A binder for this site on interleukin-1 from Pteropodinae fruit bats had to suit a chemically mixed surface, where aromatic and aliphatic side chains lay beside charged residues and polar loops. A nanobody (VHH) was edited against it, and each mutant was built from and compared with the incumbent, the best design up to that point. All structures and binding effects described here were computed, not measured.

Target sequence: MATTQSMSKPGLYRIRDPLQMVWVLQGNALVAVPANSNVKPVTMCSVPCQHMTSGENSHIYLGVESGGLCLFCMDIQGQPTLQLKEKNIMELYKDPHVQNPFLFLRAMEGATSTFESVAYPSWFIATASVGGQPITLTKDRGRDYNTNFYFEPMGYSRPLRVLGQGQKMSSRTSV

Starting nanobody: DVQLVESGGGLVQPGGSLRLSCAASESNFSRFIMAWYRQGPGEQRELVAVIFTDGDTMYADSVKGRFTISRDNAKNMVYLLMSNLRPEDTAVYYCNRFLGEPWGQGTQVTVSS

In silico complex, binder last:
Amino acid sequence: MATTQSMSKPGLYRIRDPLQMVWVLQGNALVAVPANSNVKPVTMCSVPCQHMTSGENSHIYLGVESGGLCLFCMDIQGQPTLQLKEKNIMELYKDPHVQNPFLFLRAMEGATSTFESVAYPSWFIATASVGGQPITLTKDRGRDYNTNFYFEPMGYSRPLRVLGQGQKMSSRTSV
Amino acid sequence: DVQLVESGGGLVQPGGSLRLSCAASESNFSRFIMAWYRQGPGEQRELVAVIFTDGDTMYADSVKGRFTISRDNAKNMVYLLMSNLRPEDTAVYYCNRFLGEPWGQGTQVTVSS
């Protein structure tokens, strides 16, 4: 290993797109839906790939915190698709061998990020313009698909009572 | 160096069965996602079946329900049990790590009435 730095747990993130779509888990798929008070967006998790160095960009593994799911890409149906597999993301982090189907290149574009499949170069995580569709992969950026996402770090538990007490529905403990 | 030796191909009638084997020389075999690919005449190599390190599997729709991938990590072996074979399954079959190189020689499967 070139570095000895290690993580004990993944970083947690909220994802949204410029059209206020958020991601939810429906069965075995991530689906982009309009945000509203009845929608519970998934919490995403991420770890870096310890064996890849890419200058300005980051090679990362992505997952969904609840359910211990990891995102991966495979072309077993004639074109690459984005899929979920039950897998502890920390196993990918600790694996001395790069697991290309699970690996994404995160690049910053202003305040947003793009996520390119390492297994399938030029294919990006994408949401369709029409809500209620599964998150997919596309090589046709910026036409019928959005590939830019706000990938926003989450802190520890959000304090239940502190701010917006007149409004908060989430008078709960940390998540 | 990784060396891959495929075997078990042959000529078979439609509806028949074959079991392909792949011997890998990789000492860390159990840590790799393994796959079977095939390449038909004049076609690009295509992914047919995948077996993850935890034993989970995935299959191309064209073979789902007819082919079964398995592995034996103690022997560094990957298998493809092919049942109910069809003429369109005719191809050279290769095993490899997912997206791995180099390729072995492959094993020819011919399904002919």
């Amino acid at each position: 290993m070139a570095t000895t730095q290690s993580m004990s747990k993944p970083g947690l993130y909220r994802i949204r797109d410029p059209l206020q779509m958020v991601w939810v888990l429906q069965g075995n798929a991530l689906v982009a839906v309009p945000a509203n008070s009845n929608v519970k967006p998934v919490t995403m998790c991420s770890v870096p790939c310890q064996h890849m160095t890419s200058g300005e960009n980051s090679h990362i593994y992505l997952g969904v915190e609840s359910g211990g799911l990891c995102l991966f890409c495979m072309d077993i149906q004639g074109q690459p698709t984005l899929q979920l597999k039950e897998k502890n993301i920390m196993e990918l982090y600790k694996d001395p061998h790069v697991q290309n189907p699970f690996l994404f290149l995160r690049a910053m574009e202003g305040a947003t990020s793009t996520f390119e499949s390492v297994a399938y170069p030029s294919w990006f995580i994408a949401t369709a313009s029409v809500g209620g569709q599964p998150i997919t992969l596309t090589k046709d950026r910026g036409r019928d698909y959005n590939t830019n996402f706000y990938f926003e770090p989450m802190g520890y538990s959000r304090p239940l009572r502190v701010l917006g007490q007149g409004q908060k529905m989430s008078s709960r403990t940390s998540v | 160096d990784v060396q891959l030796v495929e075997s078990g191909g042959g000529l078979v009638q439609p509806g028949g069965s074959l079991r392909l084997s792949c011997a890998a020389s990789e000492s860390n075999f159990s840590r790799f996602i393994m796959a079977w690919y095939r390449q038909g005449p004049g076609e690009q190599r295509e992914l047919v079946a995948v077996i993850f390190t935890d034993g989970d599997t995935m299959y191309a729709d064209s073979v789902k329900g007819r082919f079964t991938i398995s592995r034996d990590n103690a022997k560094n072996m990957v298998y493809l049990l092919m049942s109910n074979l069809r003429p369109e399954d005719t191809a050279v079959y290769y095993c490899n790590r997912f997206l791995g190189e180099p390729w072995g020689q492959g094993t020819q499967v011919t399904v002919s009435s």

Residues were numbered sequentially along each chain, without an antibody numbering scheme. In the starting model, the binder's CDR1 lay along the target's loop around His97 and reached Pro101 in the adjoining helix. CDR2 covered target strand residues Phe72, Met74 and Lys85, while CDR3 touched Met74, Pro101 and Ala119.

The first mutant carried Leu99Phe in CDR3, where the leucine had rested against target Ala119. It looked like a far worse binder than the incumbent in prediction and was discarded. No reliable pose emerged, although one possibility was that a second ring fitted poorly beside the binder's Phe98.

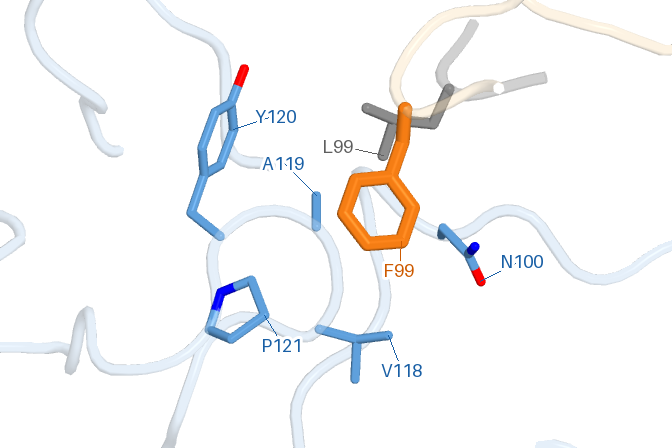
Leu99Phe near target Asn100, Ala119 and Tyr120, with the old side chain in gray, the new one in orange and target residues in blue. Dashes in these pictures mark polar contacts in a single prediction; the text follows the consensus of the predictions, so the two can differ.

The edit Phe98Asn replaced a CDR3 ring that had packed against target Met74 and Pro101. With it in place, the binder was predicted to outperform the incumbent by a wide margin, and it became the new incumbent. Asn98 hydrogen-bonded to the backbone of target Val98 and Asn100 and lay against Gln99 and Asn100. The pose also shifted: binder Leu99 moved from Ala119 to Pro101, Met58 gained Met74, and both Leu47 and Met58 left Ile76. The small amide probably helped by pairing with backbone groups that a phenyl ring could not satisfy.

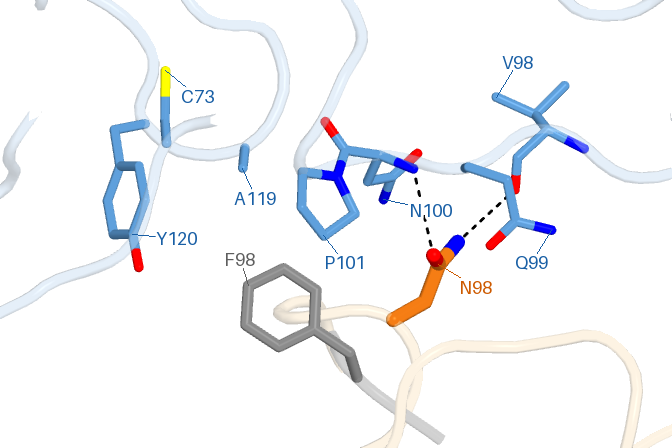
Phe98Asn beside target Val98, Gln99, Asn100 and Pro101.

Asn98Leu then exchanged that backbone-bonded amide for a hydrocarbon of similar size. The edit sharply worsened predicted binding and was dropped. The complex could not be placed with confidence, consistent with a need for hydrogen bonding as well as shape at this position.

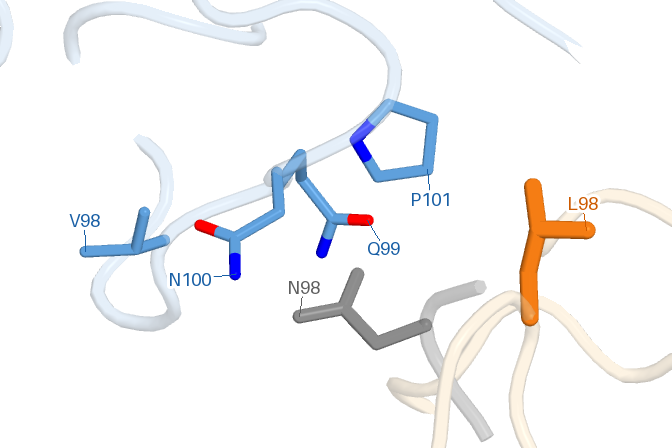
Asn98Leu alongside target residues Val98 to Pro101.

The next mutant combined Ile33Val, Asp54Gly, Asn98Phe and Leu99Met. Binder Ile33 and Leu99 had both touched target Pro101, Asp54 had formed a salt bridge with Lys85, and Asn98 had held the loop backbone. The mutant was modelled as a much poorer binder and was not retained. It gave no dependable pose. Losing the amide and the acid was a plausible cause, but the individual effects could not be separated.

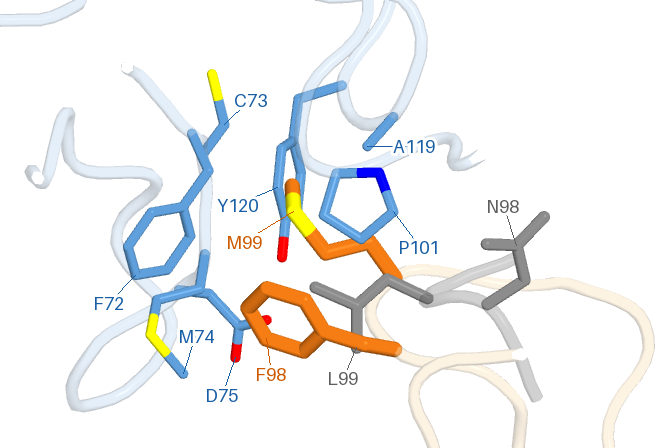
Asn98Phe and Leu99Met laid onto the earlier design's pose, near target Met74, Pro101 and Tyr120.

Leu99Tyr introduced a phenol where the binder's leucine had met target Pro101. The resulting binder was computed to fall far short of the incumbent and was set aside. With no trustworthy pose, it remained unclear whether the ring's bulk or the burial of its hydroxyl was responsible.

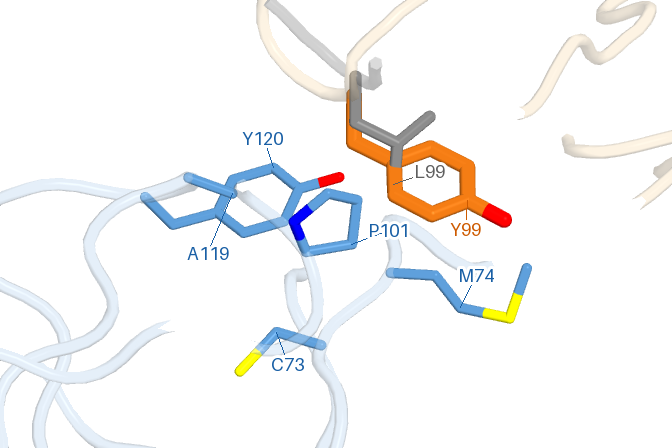
Leu99Tyr near target Met74, Pro101, Ala119 and Tyr120.

In CDR2, Asp54His replaced a carboxylate that had been paired with target Lys85. Predicted binding declined steeply, and the aspartate was kept. The model settled on no clear pose. Histidine, being mostly neutral, presumably could not supply the negative charge that suited this lysine-bearing patch.

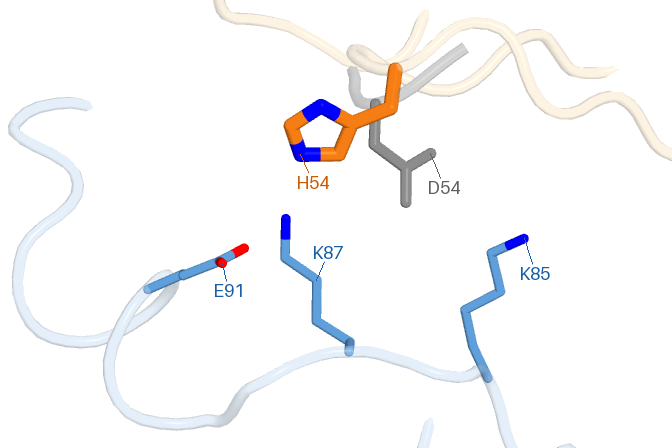
Asp54His with target Lys85, Lys87 and Glu91.

Phe52Tyr added a hydroxyl to the CDR2 ring that had nestled against target Phe72, Lys85 and Phe102. This variant appeared far inferior to the incumbent in prediction and was rejected. Its placement was uncertain, but the largely nonpolar surroundings may have offered the hydroxyl neither room nor a partner.

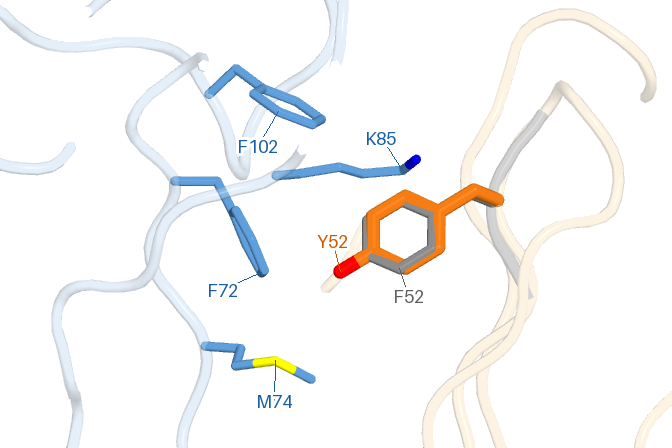
Phe52Tyr laid onto the earlier design's pose, among target Phe72, Met74, Lys85 and Phe102.

Asn98Thr put a shorter, branched polar residue in place of the amide bonded to the backbone of target Val98 and Asn100. With threonine there, the binder was expected to underperform the incumbent severely, so Asn98 stayed. No credible pose was found. Polarity alone seemed insufficient, perhaps because the hydroxyl lacked the reach and bonding geometry of the amide.

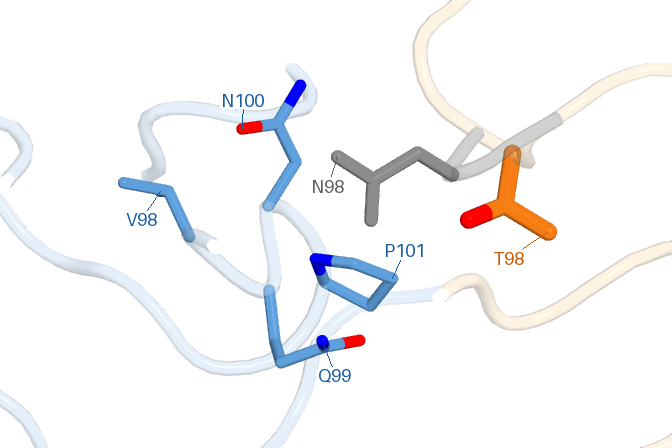
Asn98Thr laid onto the earlier design's pose, beside target residues Val98 to Pro101.

Another mutant joined Ser30Arg in CDR1 with Asn98Phe, Leu99Gly and Gly100Ser in CDR3. Binder Ser30 and Gly100 had made no persistent target contact, whereas Asn98 had bonded to the loop and Leu99 had touched Pro101. Together the edits greatly weakened predicted binding, and none was carried forward. The pose was unresolved. Removing both CDR3 contacts may have been enough, although no edit could be singled out.

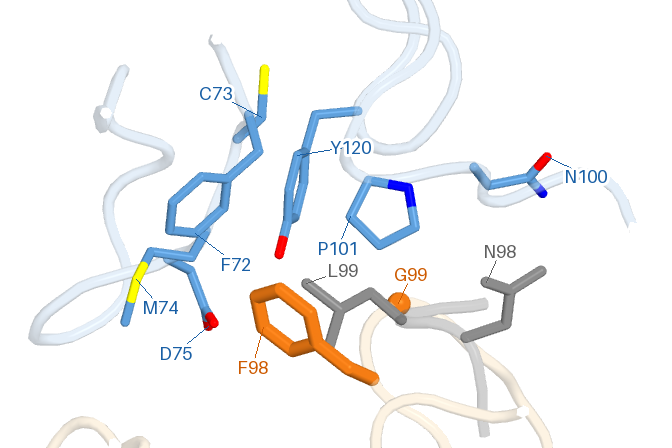
Asn98Phe and Leu99Gly near target Met74, Asn100, Pro101 and Tyr120.

Arg31Phe, Asp56Ser, Asn98Phe and Leu99Asp were then applied together. Binder Arg31 had formed a salt bridge with target Asp95, packed on His97 and bonded to Gln99 through the backbone. Asp56 had paired with Lys85, Asn98 with the loop backbone, and Leu99 had rested on Pro101. The mutant looked far weaker than the incumbent in the model and was discarded. In a shifted pose, Phe31 kept the His97 and Gln99 contacts, Ser56 only grazed Lys85, Phe98 returned to Met74 and Pro101, and Asp99 lay against Asn100. The lost salt bridges and amide hydrogen bonds offered a likely collective explanation.

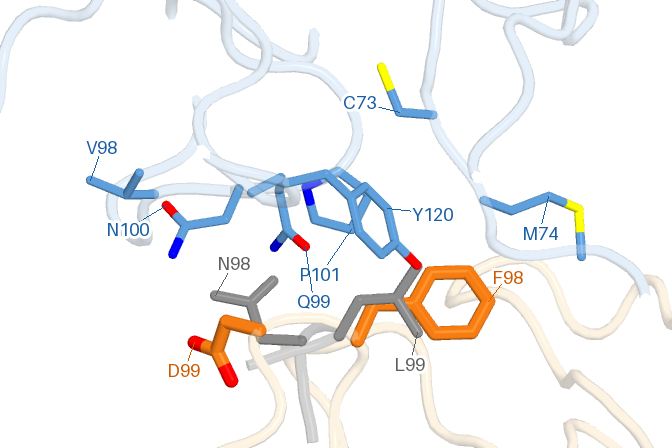
Asn98Phe and Leu99Asp with target Met74, Val98, Asn100 and Pro101.

The single edit Arg31Tyr replaced the CDR1 arginine that had engaged target Asp95, His97 and Gln99. With it, the binder was predicted to outperform the incumbent, and it took over that role. Tyr31 preserved the His97 packing and the backbone hydrogen bond to Gln99 but gave up the salt bridge, which therefore seemed dispensable. An aromatic ring may have suited the histidine, though the contacts alone did not explain the gain.

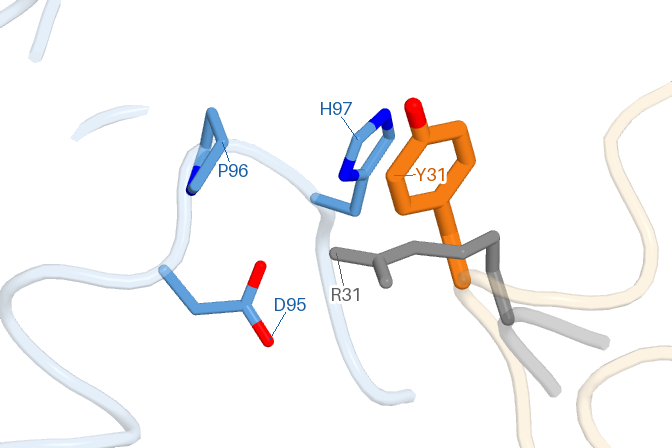
Arg31Tyr beside target Asp95, Pro96 and His97.

Asn98Gln lengthened by one methylene the side chain that had bonded to the backbone of target Val98 and Asn100. The edit markedly worsened computed binding and was dropped. Gln98 packed against Pro101 without those hydrogen bonds, and the binder's framework residues Tyr37 and Leu47 lost contacts they had been making with target Asp75. The longer side chain probably carried the amide out of register with the loop.

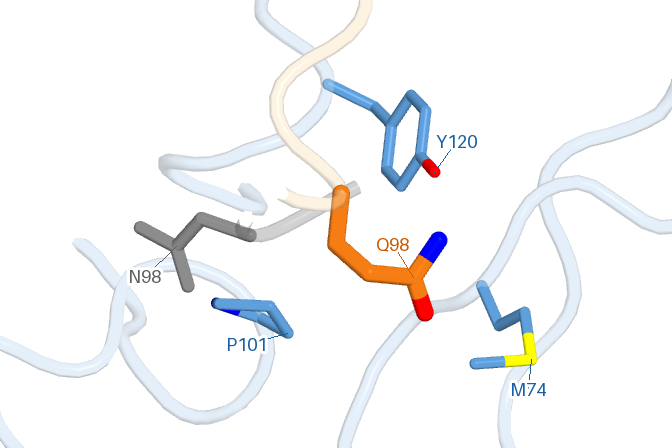
Asn98Gln near target Met74, Pro101 and Tyr120, with the old binder laid onto the new pose.

Asp56Glu extended the CDR2 acid that had formed a salt bridge with target Lys85. The variant was predicted to bind neither better nor worse than the incumbent, which was retained. Glu56 kept the salt bridge, while binder Met58 lost its contact with Phe72. The flexible lysine could apparently meet a carboxylate at either length.

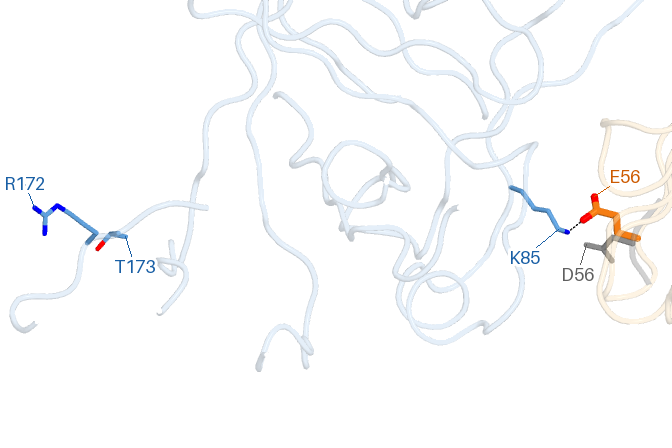
Asp56Glu with target Lys85, Arg172 and Thr173.

A further mutant carried Tyr31Met, Phe32Asn, Phe52Ala and Thr57Met. Binder Tyr31 and Phe32 had packed on target His97, with Tyr31 also bonding to Gln99 through the backbone. Phe52 had contacted Phe72, Lys85 and Phe102, and Thr57 had no stable partner. The binder was modelled as trailing far behind the incumbent and was not kept. It had no well-defined pose, plausibly because aromatic packing was stripped from CDR1 and CDR2 at once.

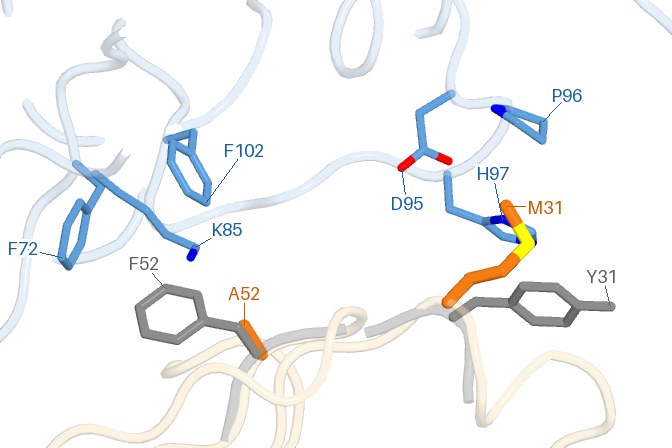
Phe52Ala and Tyr31Met laid onto the earlier design's pose, near target Phe72, Lys85, His97 and Phe102.

Asp54Glu lengthened the other CDR2 acid paired with target Lys85. It left predicted binding essentially unchanged, so the incumbent stood. Glu54 formed its salt bridge with Lys87 instead and came close to the like-charged Glu91, while binder Tyr37 gained packing on Asp75. These changes may have offset one another. Taken with the histidine mutant, the result suggested that negative charge mattered more here than which lysine received it.

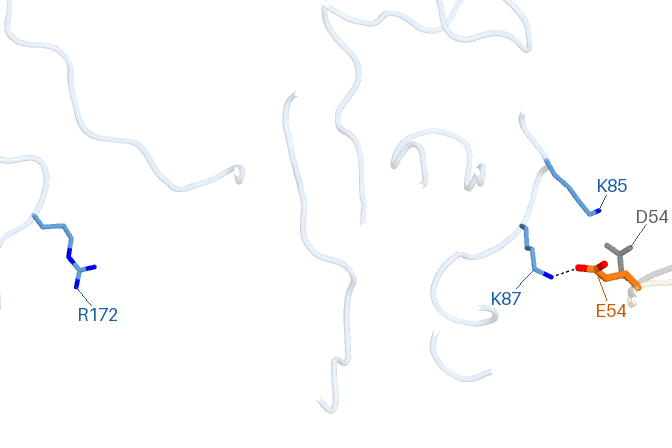
Asp54Glu with target Lys85, Lys87 and Arg172.

Tyr31Arg, Met58Ile, Leu99Phe and Gly100Ser were next combined. Binder Tyr31 had contacted target His97 and Gln99, and Met58 had lain on Phe72 and Met74. Leu99 by then touched Met74, Pro101 and Tyr120, while Gly100 only brushed Asn100. The mutant looked like a better binder in prediction and replaced the incumbent. Arg31, Ile58 and Ser100 made much the same contacts as their predecessors, and Phe99 added Ala119 to those of the leucine. Binder Asn98 gained packing on Gln99 and lost a main-chain hydrogen bond to Asn100, though its side-chain bonds persisted. The Tyr37 hydrogen bond and Leu47 packing with Asp75 were also lost.

Fuller coverage of the hydrophobic patch by Phe99 may have contributed, but no edit could be credited alone. Leu99Phe had fared badly beside Phe98, as had Leu99Tyr beside Asn98, so tolerance for a ring probably depended on its neighbors, its lack of a hydroxyl, or both.

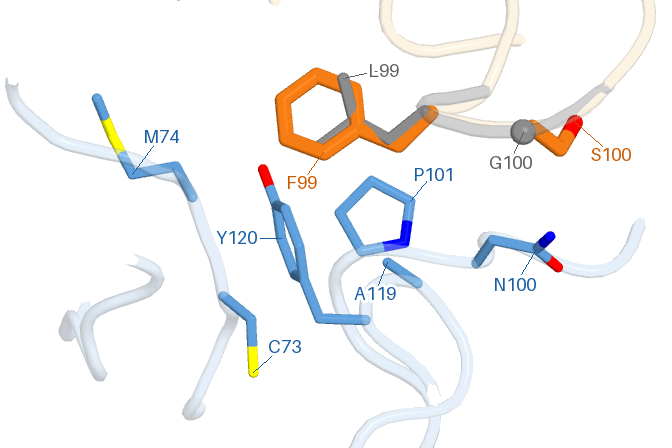
Leu99Phe and Gly100Ser near target Met74, Asn100, Pro101, Ala119 and Tyr120.

This mutant was the best design overall, with a confidently modelled interface and far better predicted binding than the starting nanobody. Position 31 having reverted to arginine, the net edits were Met58Ile, Phe98Asn, Leu99Phe and Gly100Ser.

Final nanobody: DVQLVESGGGLVQPGGSLRLSCAASESNFSRFIMAWYRQGPGEQRELVAVIFTDGDTIYADSVKGRFTISRDNAKNMVYLLMSNLRPEDTAVYYCNRNFSEPWGQGTQVTVSS

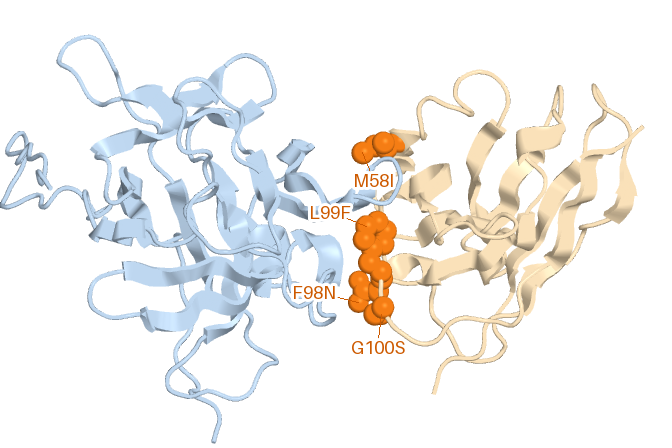
The whole final complex, with the target in pale blue, the binder in pale orange and side chains that differ from the start as orange spheres.

Overall, the predictions favored a precisely placed amide amid hydrophobic packing. The clearest preference was for asparagine at binder position 98, bonded to the backbone of target Val98 and Asn100, where phenylalanine, leucine, threonine and glutamine all fared far worse. Nonpolar side chains suited the surrounding surface: Phe52 against target Phe72 and Phe102, isoleucine or methionine at 58 over Phe72 and Met74, Ile33 on Pro101, and leucine or, in the final context, phenylalanine at 99 against Met74, Pro101 and Tyr120. Acids were favored at binder positions 54 and 56, facing target Lys85 and Lys87, with glutamate tolerated at either. Along target His97, the stronger designs kept Phe32 and had tyrosine or arginine at 31, with tyrosine ahead in direct comparison. The predictions argued against replacing Asn98, removing the charge at 54, or placing tyrosine at 52 or 99.